How can a small protein hold on to a surface where charged side chains lie right beside greasy ones? Burying a hydrocarbon is usually rewarded, but burying a charge costs water that a partner must replace. That was the problem posed by this site on 5-keto-4-deoxy-D-glucarate aldolase from Pseudomonadota. All structures and outcomes here came from a structural model, so they are plausible predictions that no experiment has checked.

The target: MAGHPGVGMAFKARLARGELLLGCNVRHSRTPEIGAILRDCGYSWLMLDNEHSPMTPHLGYDMALGALRAGLLPFARVRRNDEAEIASWLTNGALGVVVPHVNSTDEARRASRAAKYPPQGTLSVPGSIPQFGYGIPLAEASRRFNEESVTMLMIESEAAVEAVEDIAAVPGADVLFVGSSDLVFDMGLPGGYDHPRYVGALERIASAARAHGKGFGVGGVGRDAQWEAVLALGAQVVLTENDLSMLVNRARERSAFFAALAQRRPPPQT

The starting binder, 69 residues long: RRADELSDEELEAIVLKKIKLFAGDEDPDNFDFEFYVSGEGDDYFGIEVKLFNKKTNKFNLIEFSVPDD

Modelled complex:
């Protein structure tokens, strides 16, 4: 393993090349193996979603480390822009953080600084940095963490869109990530995801990200028909769907398949 | 503001608006739904919606938060 790029460096290199990076919103699965499962399905990252589906911290940390060992970048979505919550995830196994509701440059700076060890930020150095094992000095592990960790700032309000060029300029912010469901709701748009104001907001966010060398990500597009246009705008970091929806929809397809077969078989003989 | 300060009627109105936005041109009456207030803490709340399309037989888990402004 020595001499190979880490998961975070690989993610950042692919981002710089303009590659599509698929992620899953992990809402329901509680196995450390979820990362390996998603990796074998073509995914590059996952989000442990604590904004809407909190899990016990111990289990969440094990899931993050399991994903990292499988080669997926483990993000935690924190419930709010809170230094203690960001620190708990990043010191215990996550290699990325998704910060919701970032509406100003000051909020972007707070989040970005909370996600890095000194001198780049305010993250308190723990007794070990588990993402890189237990055999390297803490000073080296913390420097490596600062190089490899990925900070995603959610743009999900009109206020955030109006500030997006300044947010994009913040050092340590790696990806501008559009929460489309909340953005469309905040804008009050009927039909939402093809509306010119939403598309215009995406274009503005994408342009800001490019101008500052940042990634552009999108999630929460509620209708599959709109994804082609969203990708054409340059979305790279894509949150495709949550795990519960994938499970339920596939299970319903399978049960419908067998129900149809049962309708075609001969009735039981009397 | 906070989901726990809203009446059941106010919460349902917010959810129905979200469903209409999700549905687009599709009839919102094609959907069965359940919703819950999710999260904890003083400044945190969200709404989770389990949405079943009766016409297509498709399930969606949709969610949103109500930010403190």
């Amino acid at each position: 393993m020595a001499g190979h790029p880490g998961v975070g460096m690989a993610f950042k290199a692919r981002l710089a090349r303009g590659e599509l990076l698929l992620g899953c919103n992990v809402r329901h699965s509680r196995t450390p193996e979820i990362g390996a499962i998603l990796r074998d399905c073509g995914y590059s990252w996952l989000m442990l979603d604590n904004e809407h589906s909190p899990m016990t911290p111990h289990l969440g940390y094990d899931m993050a480390l399991g994903a990292l060992r499988a080669g997926l970048l483990p993000f935690a979505r924190v419930r709010r822009n809170d230094e203690a919550e960001i620190a708990s995830w990043l010191t215990n196994g996550a290699l990325g953080v998704v910060v919701p509701h970032v509406n100003s440059t000051d909020e972007a700076r707070r989040a970005s600084r909370a996600a890095k060890y000194p001198p780049q930020g305010t993250l308190s150095v723990p007794g070990s940095i588990p993402q890189f094992g237990y055999g390297i000095p803490l000073a080296e592990a913390s420097r490596r963490f600062n190089e490899e960790s990925v900070t995603m700032l959610m743009i999900e309000s009109e206020a955030a869109v109006e500030a997006v060029e300044d947010i994009a300029a913040v050092p340590g912010a790696d990806v501008l990530f559009v929460g489309s469901s909340d953005l469309v709701f905040d804008m009050g748009l009927p039909g939402g995801y093809d509306h010119p104001r939403y598309v215009g907001a995406l274009e503005r966010i994408a342009s800001a990200a490019r101008a500052h060398g940042k990634g552009f990500g999108v999630g929460g597009v509620g209708r599959d028909a709109q994804w082609e246009a969203v990708l054409a705008l340059g979305a790279q970091v894509v949150l495709t769907e949550n795990d519960l929806s994938m499970l339920v929809n596939r299970a319903r397809e399978r049960s419908a398949f067998f129900a149809a077969l049962a309708q075609r078989r001969p009735p039981p003989q009397t | 503001r906070r989901a726990d300060e809203l009446s059941d009627e106010e919460l349902e109105a917010i959810v129905l608006k979200k469903i209409k936005l999700f549905a687009g041109d599709e009839d919102p009456d094609n959907f069965d739904f359940e919703f819950y207030v999710s999260g904890e803490g003083d400044d945190y709340f969200g709404i989770e919606v389990k949405l079943f399309n009766k016409k297509t037989n498709k399930f969606n888990l949709i969610e949103f938060s109500v930010p403190d402004d």

At the outset, the model could not place this binder on the target with confidence. Every mutation was made in the binder, on the best design so far, and judged against that design.

## Step 1: Position 21

We began with Leu21 to Asn, in the first helix, where no contacts could yet be assigned. The mutation was predicted to be neutral. The placement stayed uncertain, and leucine was kept.

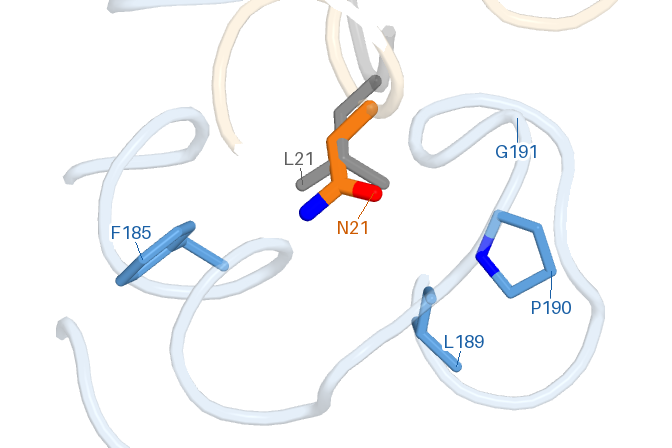
Leu21 to Asn near target Phe185 and Leu189, with the old side chain gray, the new one orange and target residues blue. The close-ups each come from a single predicted structure, whose polar contacts are dashed; the text follows the consensus of the predictions, so the two can differ.

## Step 2: Position 59

Phe59 to Asn replaced a ring in the third strand that had no known partner. It underperformed in silico, with no reliable pose to explain why.

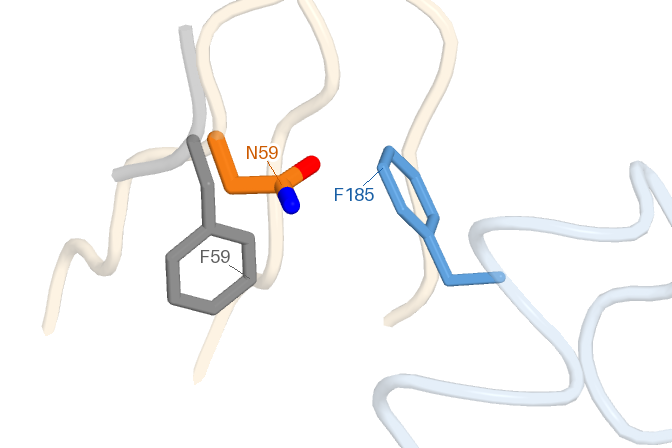
Phe59 to Asn, overlaid beside target Phe185.

## Step 3: Position 61

On the same strand, Leu61 to Lys put a charge on another residue without assigned contacts. This was predicted to be deleterious, and the binder remained unplaced.

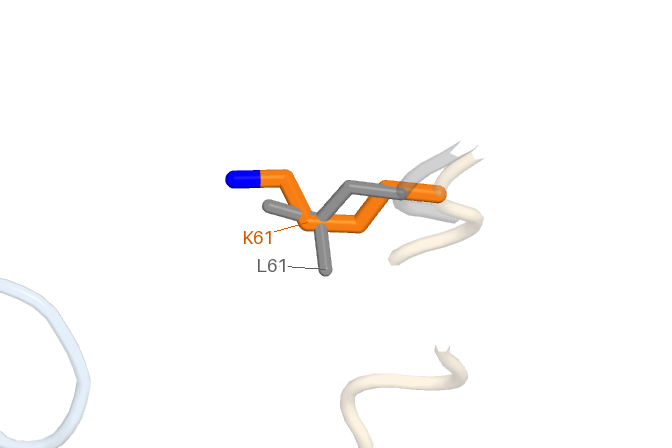
Leu61 to Lys, with no target residue close enough to draw.

## Step 4: Position 48

Glu48 to Arg reversed a charge in the second strand, its partners unknown. The variant underperformed in silico and offered no trustworthy contacts.

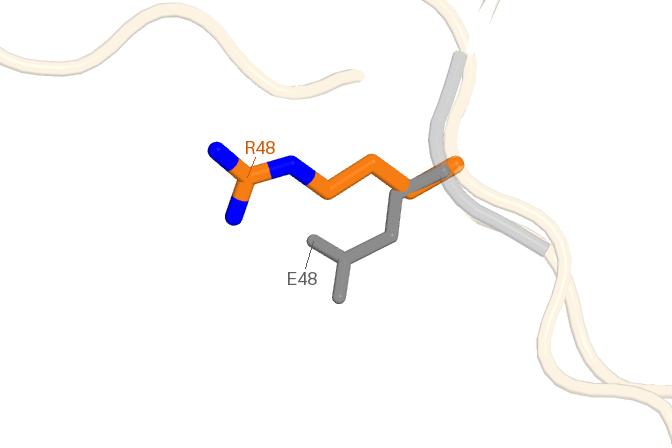
Glu48 to Arg, with no target residue in range.

## Step 5: Position 40

Glu40 to Lys reversed a charge in a loop, again without known partners. The prediction was neutral and the pose unresolved, so glutamate stayed.

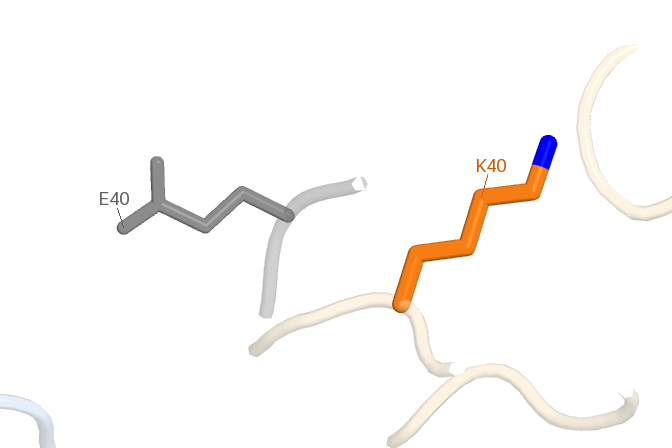
Glu40 to Lys, with no target residue nearby.

## Step 6: Position 59

Phe59 to Val traded the still unplaced ring for a small, branched hydrocarbon. A deleterious effect was predicted. No pose emerged, though valine's taste for strands evidently did not suffice.

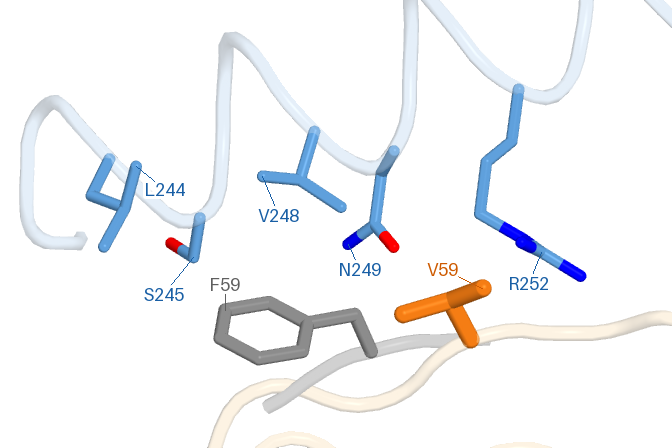
Phe59 to Val beside target Leu244, Ser245 and Val248.

## Step 7: Position 67

Pro67 to Leu loosened the backbone near the binder's end, where contacts were also undefined. It came out neutral in silico, left the placement doubtful and was dropped.

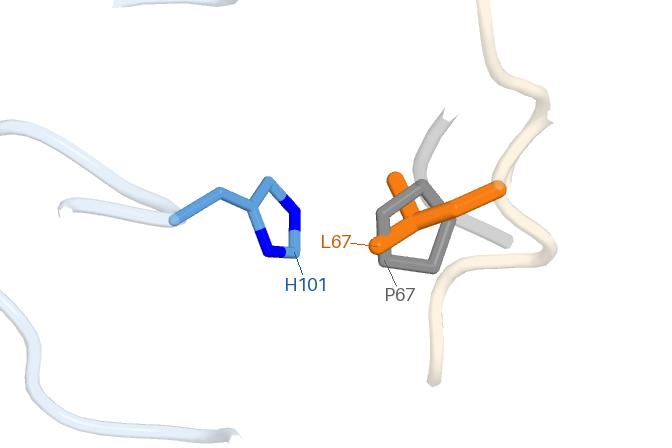
Pro67 to Leu near target His101.

## Step 8: Position 22

Phe22 to His made a helix ring with no established partner more polar. This was predicted to be neutral. With the pose still unsettled, the starting design stood.

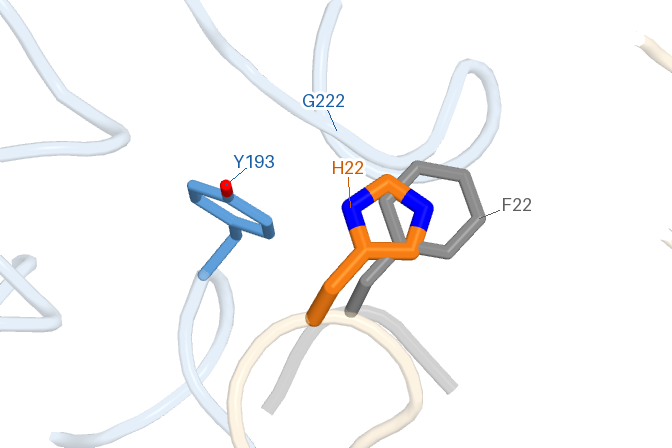
Phe22 to His near target Tyr193 and Gly222.

## Step 9: Position 18

Lys18 to Met removed a charge from the helix, at a residue with no assignable contacts. The variant outperformed the start in silico by a wide margin and became the best design so far.

Now there was a confident pose, with Met18 against target Ser181 and Phe185. Methionine is long and flexible like lysine, so it probably filled this spot without the cost of burying a charge.

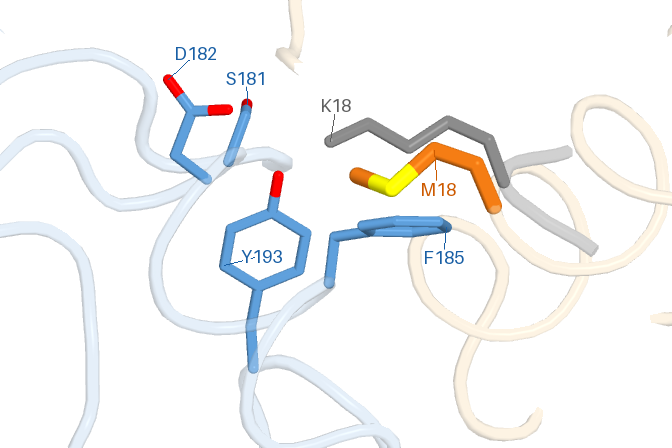
Lys18 to Met among target Ser181, Asp182, Phe185 and Tyr193.

## Step 10: Position 40

Glu40 to Leu changed a loop residue that had no lasting contact with the target. It was predicted to be deleterious. Leucine found no partner either. Binder Leu21 shifted from target Gly188 to Leu189, and binder Tyr44 gained a hydrogen bond to target Asn103, but neither change clearly explained the loss.

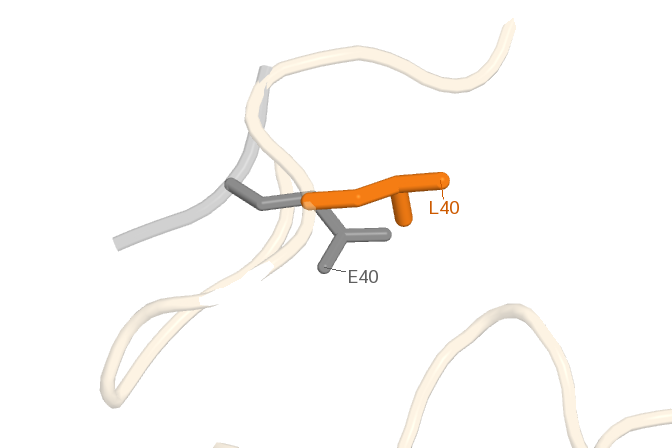
Glu40 to Leu, with no target residue within reach.

## Step 11: Position 52

Phe52 to Thr removed a second-strand ring that lay against target Arg252. The variant underperformed badly in silico, and the confident pose vanished. An aromatic face suits arginine's flat, charged group, and this design may have depended on that support.

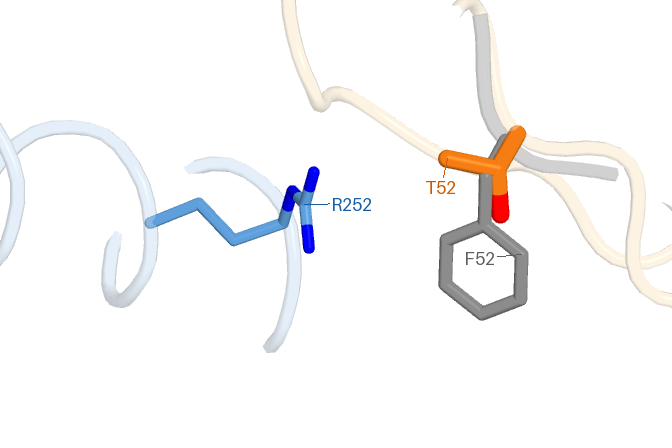
Phe52 to Thr, overlaid beside target Arg252.

## Step 12: Position 61

Leu61 to Gln altered a residue resting on target Asn242. The predicted effect was deleterious. Glutamine still touched Asn242, while binder Leu21 exchanged target Gly192 for Leu189. Since lysine had also lost ground here, the position seemed to prefer a nonpolar side chain.

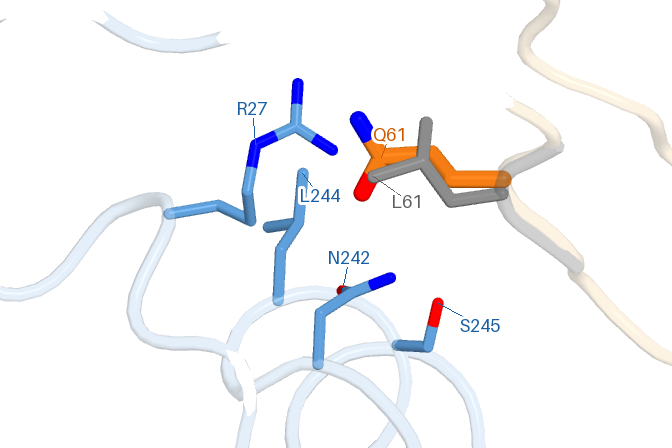
Leu61 to Gln among target Arg27, Asn242 and Leu244.

## Step 13: Positions 21, 59, 61 and 66

Leu21 to Glu, Phe59 to Met, Leu61 to Ile and Val66 to Asp came together. On the target, Leu21 had covered Val184, Phe185, Gly188 and Gly192; Phe59 lay along Leu244, Ser245 and Val248; Leu61 met Asn242; and Val66 met Phe185.

The set was predicted to be strongly deleterious, and the binder could no longer be placed reliably. Two new acids facing the Phe185 patch were plausible culprits, but no mutation could be singled out.

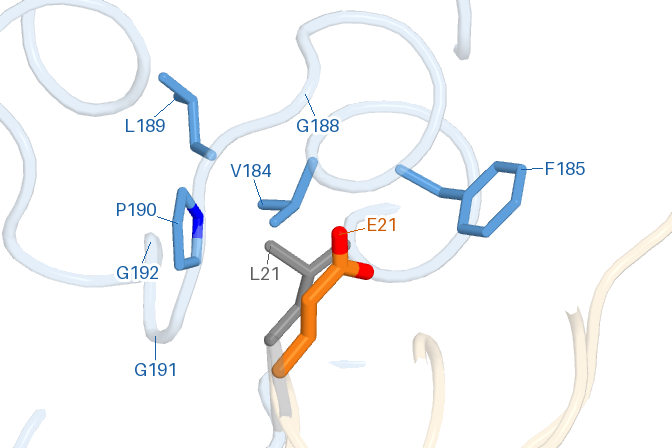
Leu21 to Glu near target Val184, Phe185 and Gly188.

## Step 14: Positions 18, 21, 52 and 64

Next came Met18 to Ile, Leu21 to Ser, Phe52 to Glu and Phe64 to Tyr. Met18, Leu21 and Phe64 had all touched target Phe185, and Phe52 had leaned on target Arg252. This combination heavily underperformed in silico.

Ser21 hydrogen-bonded to the backbone of target Leu189, Glu52 formed a salt bridge with Arg252, and Tyr64 stayed on Phe185. But Ile18 lost target Ser181, leucine's broad coverage disappeared, and binder Asn57 lost its hydrogen bond to Arg252. The new polar bonds apparently could not repay those losses.

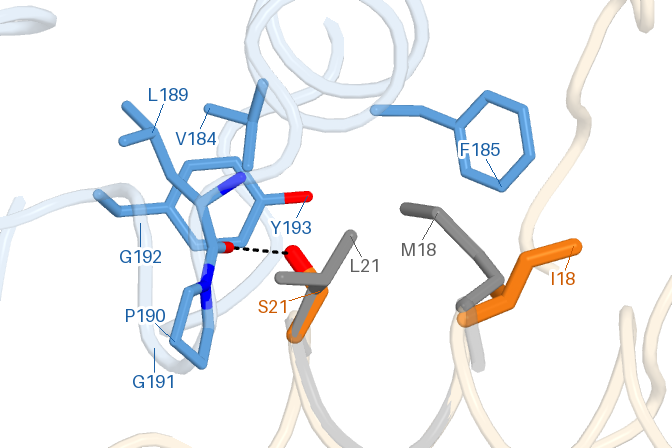
Leu21 to Ser and Met18 to Ile near target Val184, Phe185, Leu189 and Tyr193.

## Step 15: Positions 17, 38, 50 and 52

This step combined Lys17 to Arg, Ser38 to Thr, Lys50 to His and Phe52 to Thr. Lys17 had grazed target Phe185, Ser38 had hydrogen-bonded to target His52, Lys50 had no stable partner, and Phe52 lay on target Arg252. The set was predicted to be beneficial, and all four mutations were carried forward.

Arg17 settled onto Phe185 and Thr52 hydrogen-bonded to Arg252. Thr38 only brushed target Glu51 and His52, and His50 brushed target Leu244. Binder Met18 also reached target Tyr193, and binder Asp25 no longer crowded the like charge of target Asp194, though binder Asn57 lost a hydrogen bond to Arg252.

Notice that Phe52 to Thr had been very costly alone. Its companions apparently compensated, although we could not tell which mattered.

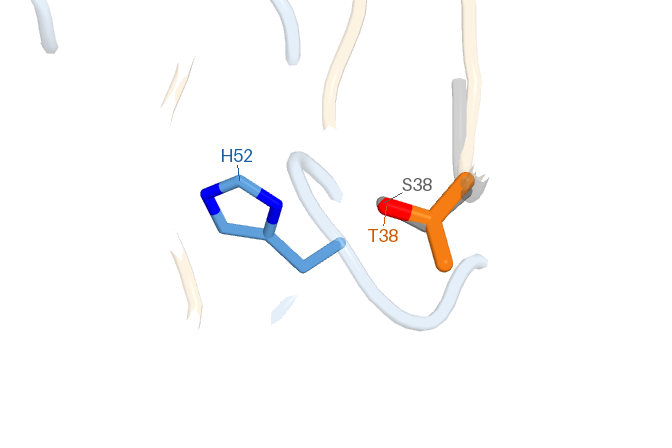
Ser38 to Thr beside target His52.

## Step 16: Position 58

Lys58 to Glu reversed a charge that formed a salt bridge with target Asp224, on a side chain touching target Asn249. The mutation was neutral in silico and was not kept. Glu58 sat near Asp224 despite their like charges, so the bridge perhaps contributed little.

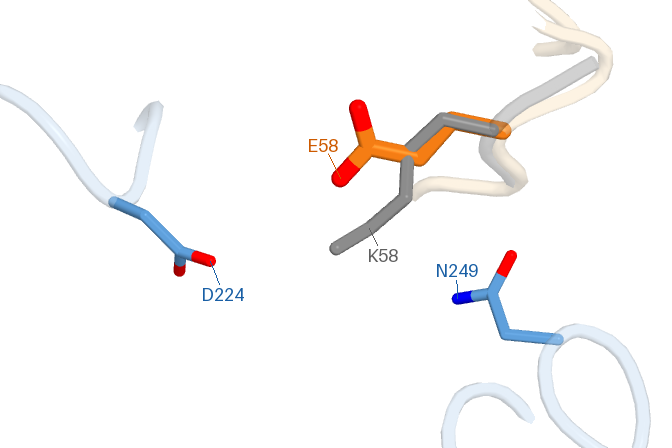
Lys58 to Glu near target Asp224 and Asn249.

## Step 17: Positions 23, 42, 60 and 64

Here the mutations were Ala23 to Val, Asp42 to Asn, Asn60 to Phe and Phe64 to Lys. Ala23's backbone had hydrogen-bonded to target Arg223, Asp42 and Asn60 made only glancing contacts, and Phe64 rested on target Phe185. Together they underperformed in silico.

Val23 lost the hydrogen bond, Asn42 and Phe60 found little to hold, and Lys64 lay against Phe185. Binder Met18 and Leu21 both lost contacts, which may have outweighed gains such as a salt bridge from binder Glu40 to target Arg79.

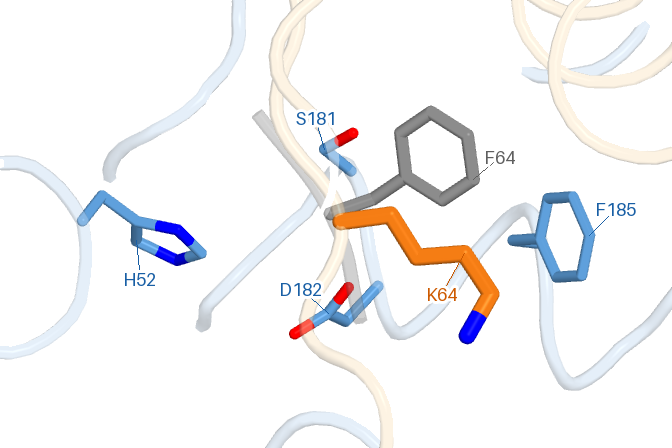
Phe64 to Lys among target His52, Ser181, Asp182 and Phe185.

## Step 18: Position 59

Phe59 to Met, alone this time, replaced the ring lying along target Leu244, Ser245 and Val248. It was predicted to be deleterious. Methionine kept those neighbors and the backbone hydrogen bond to target Asn249, while binder Lys58 lost Asn249 and binder Met18 lost target Tyr193. With asparagine and valine also unfavorable, a broad, rigid ring probably fitted best.

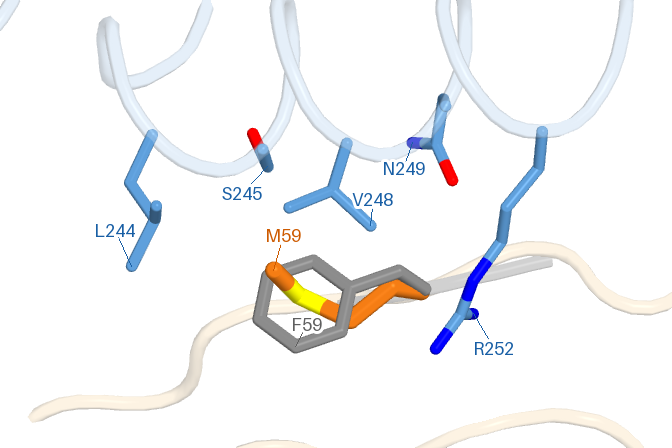
Phe59 to Met beside target Leu244, Ser245, Val248 and Asn249.

## The design and its target

The best design overall came from step 15 and far outperformed the start in silico, with a confident predicted interface. It carried Lys17 to Arg, Lys18 to Met, Ser38 to Thr, Lys50 to His and Phe52 to Thr.

Its sequence: RRADELSDEELEAIVLRMIKLFAGDEDPDNFDFEFYVTGEGDDYFGIEVHLTNKKTNKFNLIEFSVPDD

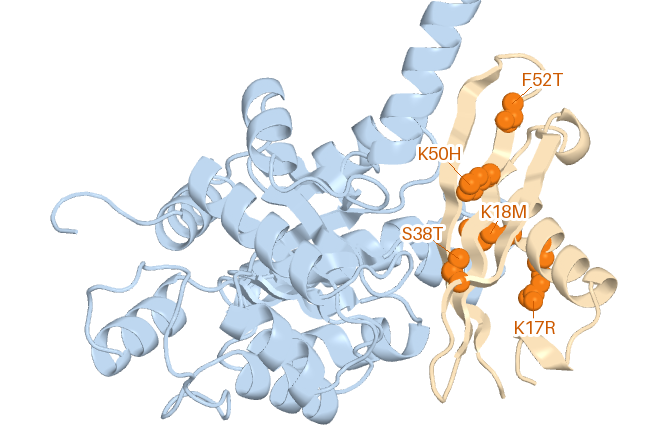
The final complex, with the target pale blue, the binder pale orange and the mutated side chains as orange spheres.

So what did this target want? Above all, the predictions favored nonpolar cover around its Phe185, supplied by binder Ile14, Met18, Leu21, Phe64, Val66 and the long side chain of Arg17. Methionine at position 18 had the clearest support. They also favored an aromatic ring at binder position 59, along target Leu244 to Val248, and leucine at 61, against target Arg27, Asn242 and Leu244.

Polar contacts completed the modelled interface. Binder Glu48 and Glu63 paired with target Arg27, Glu63 also with target Arg77, and the backbone of binder residues 22 and 23 bonded to target Arg223. Target Arg252 accepted a ring or a hydroxyl at binder position 52, but the hydroxyl only alongside other mutations.

The predictions argued against lysine at binder position 18, polar residues at 61, losing the ring at 59 and reversing the charge at 48. Less directly, they warned against trading nonpolar cover on target Phe185 for new charges or hydrogen bonds.